The target is a DNA/RNA-binding protein Alba-like domain-containing protein from Dictyostelia.

Target sequence: MKMSNTNNNSADVTVINNTKKIKISSDVSKSLFYFSDLTARFLESEEFVDISGLGKAVSKVITTIDHLSSKNVVNVVKVHTGINSNVELVVRVSKGSGHSEYLKSMEERKSRNPTTNE

Starting nanobody, numbered sequentially along the chain: QVQLVESGGGLVQAGGSLRLSCAASGRTFSLAIVGWFRQAPGKERDIVAAIFWSGGSTYYADSVKGRFTISRDNAKNTVYLQMNSLKPEDTAVYYCNAIAQDPSGTVYWASWGQGTQVTVSS

Structure prediction before any mutation:
Amino acid sequence: MKMSNTNNNSADVTVINNTKKIKISSDVSKSLFYFSDLTARFLESEEFVDISGLGKAVSKVITTIDHLSSKNVVNVVKVHTGINSNVELVVRVSKGSGHSEYLKSMEERKSRNPTTNE
Amino acid sequence: QVQLVESGGGLVQAGGSLRLSCAASGRTFSLAIVGWFRQAPGKERDIVAAIFWSGGSTYYADSVKGRFTISRDNAKNTVYLQMNSLKPEDTAVYYCNAIAQDPSGTVYWASWGQGTQVTVSS
Repeated sequence: MKMSNTNNNSADVTVINNTKKIKISSDVSKSLFYFSDLTARFLESEEFVDISGLGKAVSKVITTIDHLSSKNVVNVVKVHTGINSNVELVVRVSKGSGHSEYLKSMEERKSRNPTTNE
Repeated sequence: QVQLVESGGGLVQAGGSLRLSCAASGRTFSLAIVGWFRQAPGKERDIVAAIFWSGGSTYYADSVKGRFTISRDNAKNTVYLQMNSLKPEDTAVYYCNAIAQDPSGTVYWASWGQGTQVTVSS
């Protein structure tokens, strides 16, 4: 896999071989809701989105997936786990039946509270 | 910390079925994701199915979709793999593993168990 030299403006997002990948780092303070909304937005234009994390970040990958799955926003289409010493999780998701409703809810929240940027 | 014990393997004819069990025990923990993996001789250990504990979402490898079903029993901290329409290429040692969480919120991998042998004869 070849890393793109494109700077995506976010420490949580990396473009690798033109694939949207949300990498949750262990020092990121953003909530699962930030990553959930970001995932839903990427699925507007991408067939698949990968959400990944190492070490302590893995718990946020899991809670993000659980949140989205509970609302049928995503389907889990692939899971990769590292077998090595570090805990690593990569989950590939696709659009679920609740995706459109989730996006509508996102836009309604931003309309009511437009000063909240994240 | 968390102990996982696989059971339910055996010898079965092609086209048959088996149900594997993965029982979790140990000191204070909660499961986050449980996966079934398999390893044939000379091959790497590959994931075949997974279940996200809280939301119940499931994942299946392409080679087993429609034939295998992962499920859970929350009361027993047990995960099952129902394997139907078994083929000789399903022959492997099957392992379960889990990402668990302690009360402090720390996530970690359980230790691998000894696995359970599944042998599918033609």

Nothing here is measured: every structure and every effect on binding comes from a prediction model.

## Mutant 1

Q: Is the nanobody predicted to bind the target better with Y108L/W109L?

A: No, worse, so the starting sequence remains the working design, the best so far and the basis for the next mutant. In the binder's CDR3, Trp109 rests on target Thr81 and Val87, while Tyr108 only grazes Val87. The mutant cannot be placed reliably on the target. Leucine may be too small to replace the broad tryptophan ring, though either mutation could be responsible.

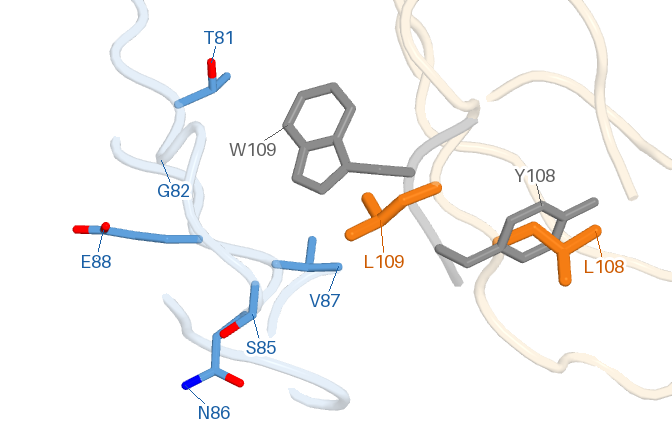
Y108L/W109L laid onto the earlier pose near target Thr81 and Val87, with old side chains gray, new ones orange and target residues blue. In every panel, a dashed line is a polar contact in that particular model; the text counts only contacts that most of the models share.

## Mutant 2

Q: Does predicted binding rise after S57N/V107L?

A: No, it falls, and the pair is dropped. Ser57 in the binder's CDR2 hydrogen-bonds to target Ser69, and Val107 in CDR3 sits against Val58 and Ser59 of the target helix. Both replacements are longer and might disturb these fits, but the mutant's position is too uncertain to tell.

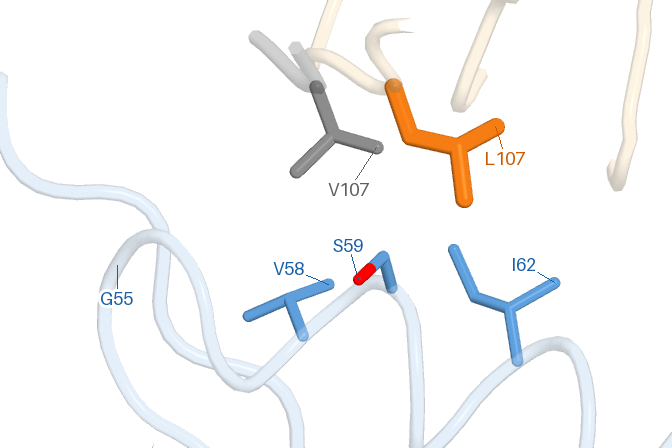
V107L beside target Val58, Ser59 and Ile62.

## Mutant 3

Q: What is the predicted impact of F52Y/V107I on binding strength?

A: It decreases, and neither mutation is kept. Binder Phe52, in CDR2, lies on a hydrophobic patch formed by target Ile65, Val76 and Val91. Tyrosine would bring a hydroxyl into these greasy surroundings, while isoleucine adds bulk at binder position 107. Either could explain why no dependable complex emerges.

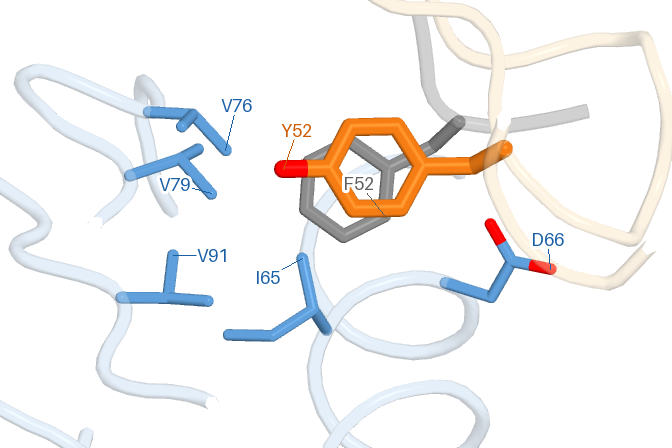
F52Y among target Ile65, Val76 and Val91.

## Mutant 4

Q: Should we expect better binding with F52L/S54T?

A: No, worse; the working design stands. Leucine keeps binder position 52 hydrophobic but gives up the flat ring, and threonine adds a methyl where Ser54 just brushes target Asp66. The pose becomes uncertain. The patch may need phenylalanine's shape, although both substitutions of Phe52 come with a second mutation.

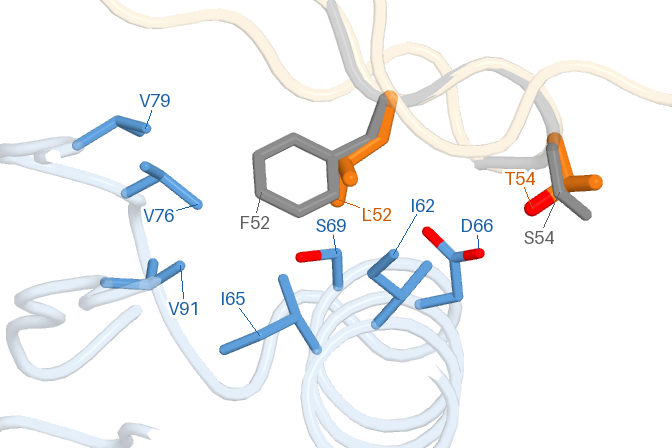
F52L/S54T laid onto the earlier pose near target Ile65, Asp66, Val76 and Val91.

## Mutant 5

Q: Does modelled binding rise after Y59H?

A: No, it falls, so tyrosine stays. Tyr59 in the binder's CDR2 lies along a target strand, covering Val77, Lys78 and Val79. Histidine alone is enough to leave the binding mode unresolved, probably because its smaller, more polar ring covers that surface less well.

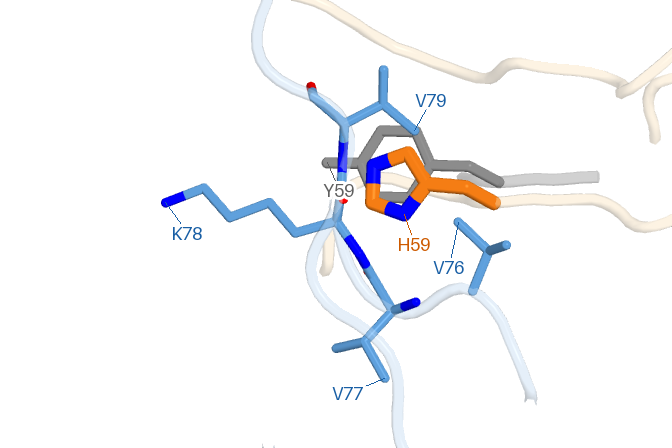
Y59H beside the target strand from Val76 to Val79.

## Mutant 6

Q: How does I33D/Y59T affect computed binding strength?

A: It decreases, and both mutations are discarded. Ile33 in the binder's CDR1 lightly touches target Ile62, so aspartate would put a charge beside a hydrophobic side chain. Threonine removes the ring that covers the target strand. Both are plausible costs, but there is no trustworthy structure to inspect.

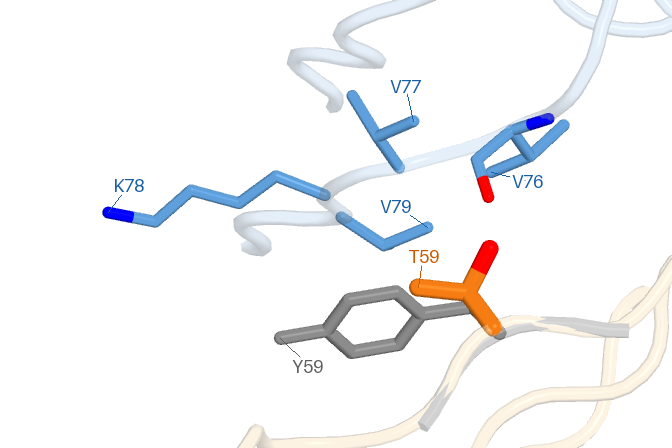
Y59T laid onto the earlier pose beside target Val77, Lys78 and Val79.

## Mutant 7

Q: Is binding predicted to be better with G55T/Y59E?

A: No, worse, and we keep the starting sequence. Gly55 in the binder's CDR2 skims target Asp66. Glutamate at binder position 59 could in principle pair with target Lys78, but it sacrifices the aromatic ring, and the model finds no convincing placement. The effect of threonine cannot be separated out.

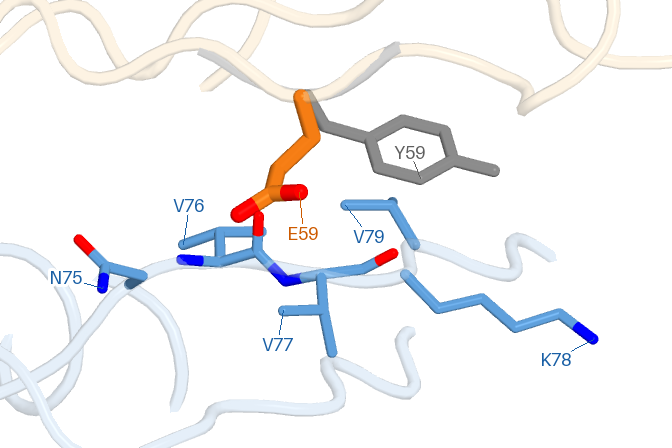
Y59E laid onto the earlier pose beside target Val77, Lys78 and Val79.

## Mutant 8

Q: Does computed binding rise after G55S?

A: Yes, it rises sharply, and this becomes the working design. Where the binder's glycine hardly reached target Asp66, serine sits against it and forms a hydrogen bond. A small hydroxyl is a natural partner for a carboxylate, and the new bond likely anchors CDR2 to the target helix.

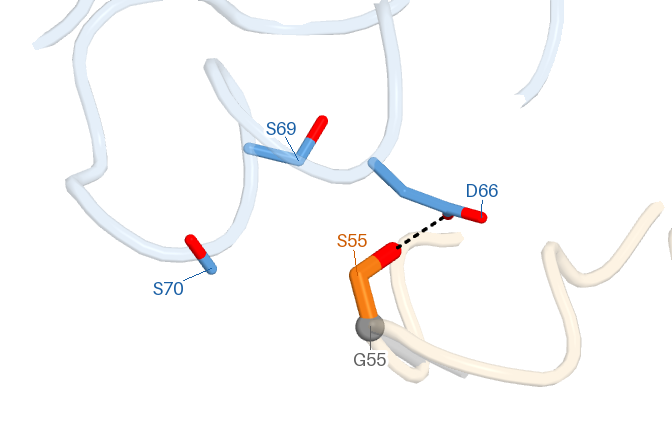
G55S beside target Asp66, Ser69 and Ser70.

## Mutant 9

Q: What does S55N/T58K do to predicted binding strength?

A: It decreases greatly, so Ser55 and Thr58 stay in the binder. Asparagine can donate hydrogen bonds, but its longer side chain may not meet target Asp66 as serine does. Lysine also brings length and charge where Thr58 grazes target Val76. With no credible pose, the blame cannot be divided.

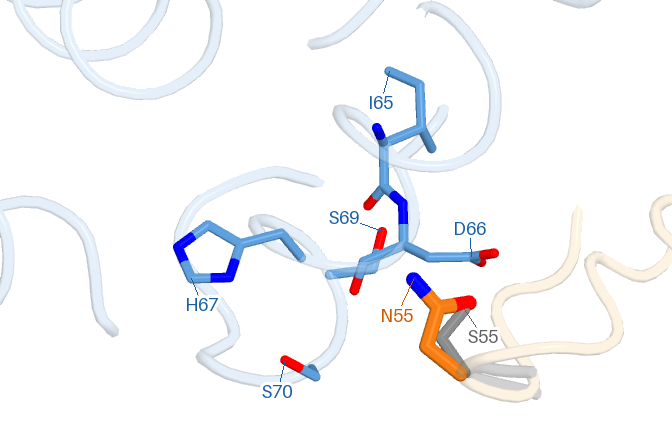
S55N laid onto the earlier pose near target Asp66 and Ser69.

## Mutant 10

Q: Is the working design expected to bind better with Y59E?

A: No, far worse, and the mutation is dropped. Binder Tyr59 now spans target Val76 through Val79, and with glutamate the complex is no longer well defined. Any attraction to target Lys78 apparently cannot repay the lost ring. This mutation may therefore be enough to explain mutant 7.

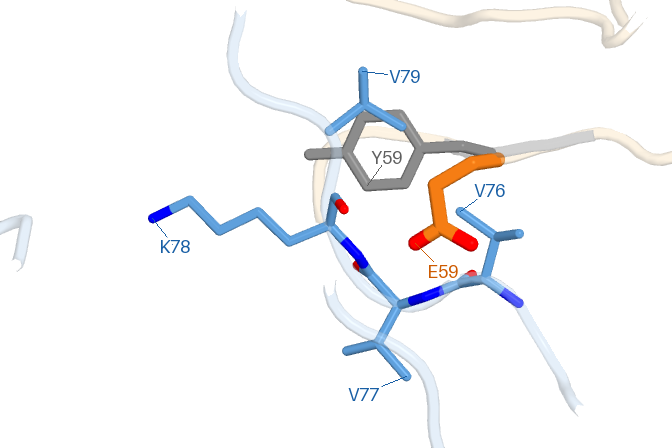
Y59E laid onto the earlier pose along target Val76 to Val79.

## Mutant 11

Q: Does predicted binding rise after I33R/Y59N?

A: No, it falls steeply; neither is carried forward. Binder Ile33 sits at the edge of target Ile62 and Val79, an unpromising setting for a long, charged arginine. Asparagine offers the target strand a small polar group in place of Tyr59. The docking becomes unreliable, as with the other replacements of that tyrosine.

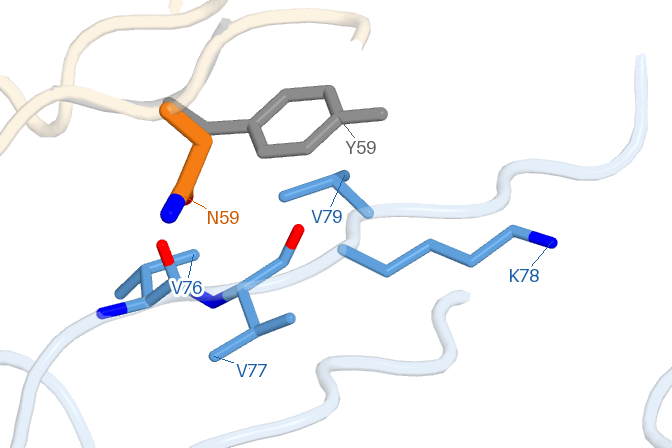
Y59N laid onto the earlier pose along target Val76 to Val79.

## Mutant 12

Q: What is the modelled impact of Q101L/Y108G on binding strength?

A: It increases, and both CDR3 mutations join the working design. Binder Gln101 hydrogen-bonds to target Ser59, whereas leucine merely brushes it. Gly108, like the tyrosine before it, makes only glancing contact with target Val87. These contacts do not explain the gain. The tyrosine ring is dispensable here, however, which points toward Trp109 as the loss in mutant 1.

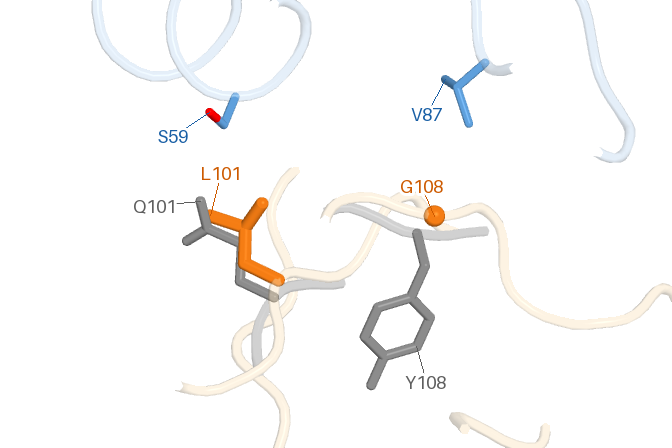
Q101L/Y108G near target Ser59 and Val87.

## Mutant 13

Q: Does the model favor binding with N97I?

A: No, predicted binding is far worse, and asparagine stays. Asn97, at the base of the binder's CDR3, has no lasting contact with the target, yet isoleucine leaves the pose in doubt. Contacts offer no explanation; perhaps the asparagine supports the loop's shape.

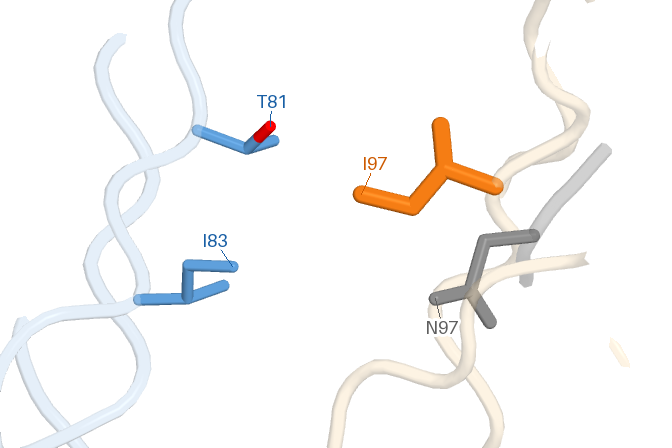
N97I near target Thr81 and Ile83.

## Mutant 14

Q: Does expected binding rise after I33L/V107P?

A: Yes, it rises, and the working design takes both. Binder Leu33 settles against target Leu89, where isoleucine only skirted Ile62 and Val79. Pro107 keeps valine's contacts with target Val58 and Ser59 and adds Lys56. Its compact ring may suit the helix better than the longer leucine and isoleucine tried earlier, but neither mutation can claim the gain alone.

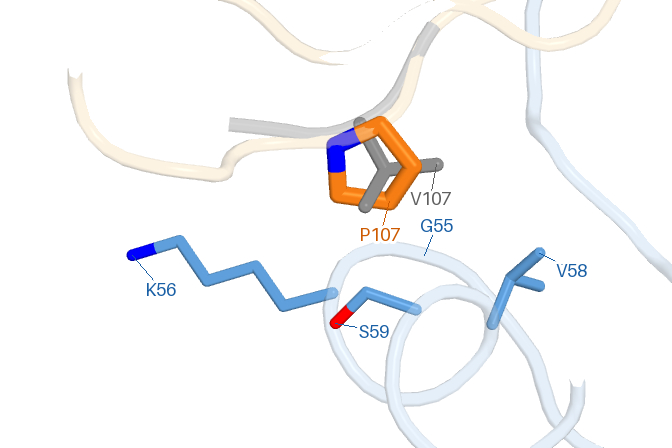
V107P against target Lys56, Val58 and Ser59.

## Mutant 15

Q: How does S55G affect predicted binding strength?

A: It decreases greatly, so serine is retained. By now binder Ser55 nestles against target Asp66 and hydrogen-bonds to it through both side chain and backbone. Glycine leaves only a faint touch, and a new contact between binder Phe37 and target Ile83 does not compensate. This reversal supports the lesson of mutant 8.

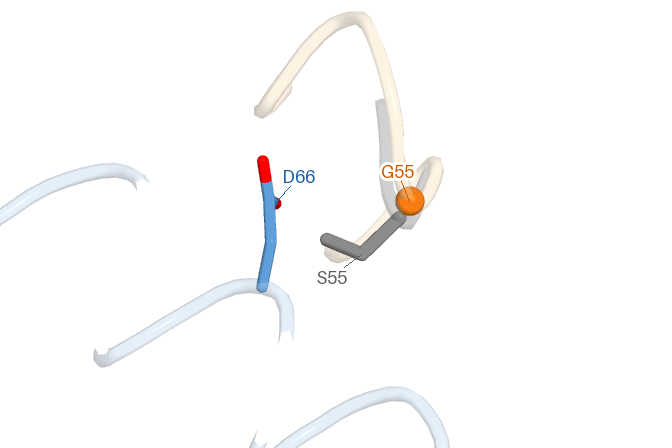
S55G beside target Asp66, with the old binder laid onto the new pose.

## Mutant 16

Q: Is the nanobody computed to bind better with A32M/L33Q?

A: No, worse, and the pair is set aside. In the binder's CDR1, Met32 keeps alanine's contact with target Ile62 and reaches Ser59, while binder Phe52 also gains Ile62. But Gln33 trades leucine's firm contact with target Leu89 for loose ones with Ile62, Val79, Thr81 and Leu89. A polar amide in this largely hydrophobic spot may outweigh the additions, though methionine could also contribute to the loss.

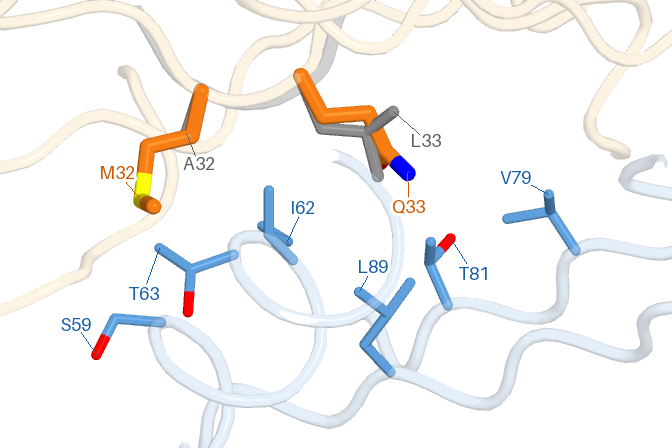
A32M/L33Q among target Ser59, Ile62, Val79 and Leu89.

## Mutant 17

Q: Does modelled binding rise after Y59R?

A: No, it falls a long way, and the binder keeps Tyr59. Arginine is large, but it is flexible and would bring positive charge near target Lys78. The tyrosine's coverage of Val76 through Val79 gives way to an undetermined pose, suggesting that size cannot substitute for a broad aromatic ring.

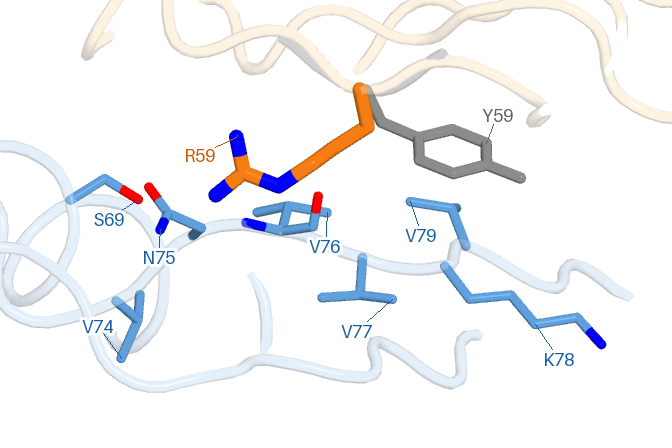
Y59R laid onto the earlier pose along target Val76 to Val79.

## The resulting design

The best design carries I33L/G55S/Q101L/V107P/Y108G. It is predicted to bind far better than the starting nanobody, with a confidently modelled interface.

Final sequence: QVQLVESGGGLVQAGGSLRLSCAASGRTFSLALVGWFRQAPGKERDIVAAIFWSSGSTYYADSVKGRFTISRDNAKNTVYLQMNSLKPEDTAVYYCNAIALDPSGTPGWASWGQGTQVTVSS

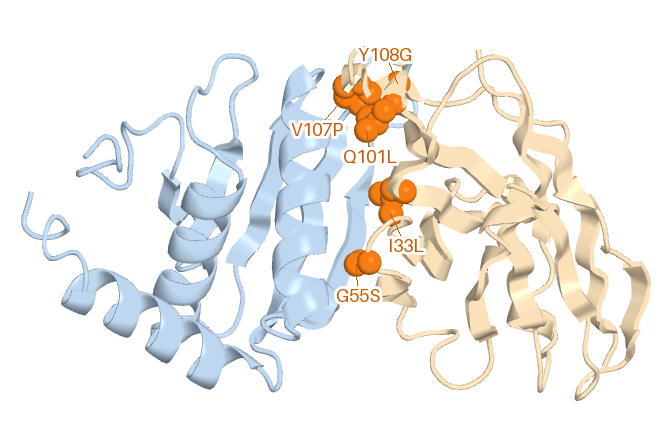
The final complex, with the target pale blue, the binder pale orange and side chains that differ from the start as orange spheres.

## What this target wants

The predictions favor hydrophobic coverage of the target's helix and strands, with a polar anchor at its Asp66. The clearest preferences lie in the binder's CDR2: a small hydrogen-bonding serine at 55 for that anchor, and tyrosine at 59 along target Val76 to Val79. Paired mutations also suggest keeping Phe52 on target Ile65, Val76 and Val91.

Nonpolar side chains carry most of the rest. Binder Ala32 meets target Ile62, Leu33 meets Leu89, and framework Ile47 meets Val79. In CDR3, Ile99 covers target Val58, Ile62 and Val87, and compact Pro107 fits the helix. Trp109 rests on target Thr81 and Val87 and hydrogen-bonds to the backbone of Gly82.

The model disfavors glycine at binder position 55, every tested replacement of Tyr59, and isoleucine for Asn97, even though that asparagine makes no steady target contact. With less certainty, since each came in a pair, it also argues against polar or charged residues at 33, longer side chains at 107 and shrinking Trp109.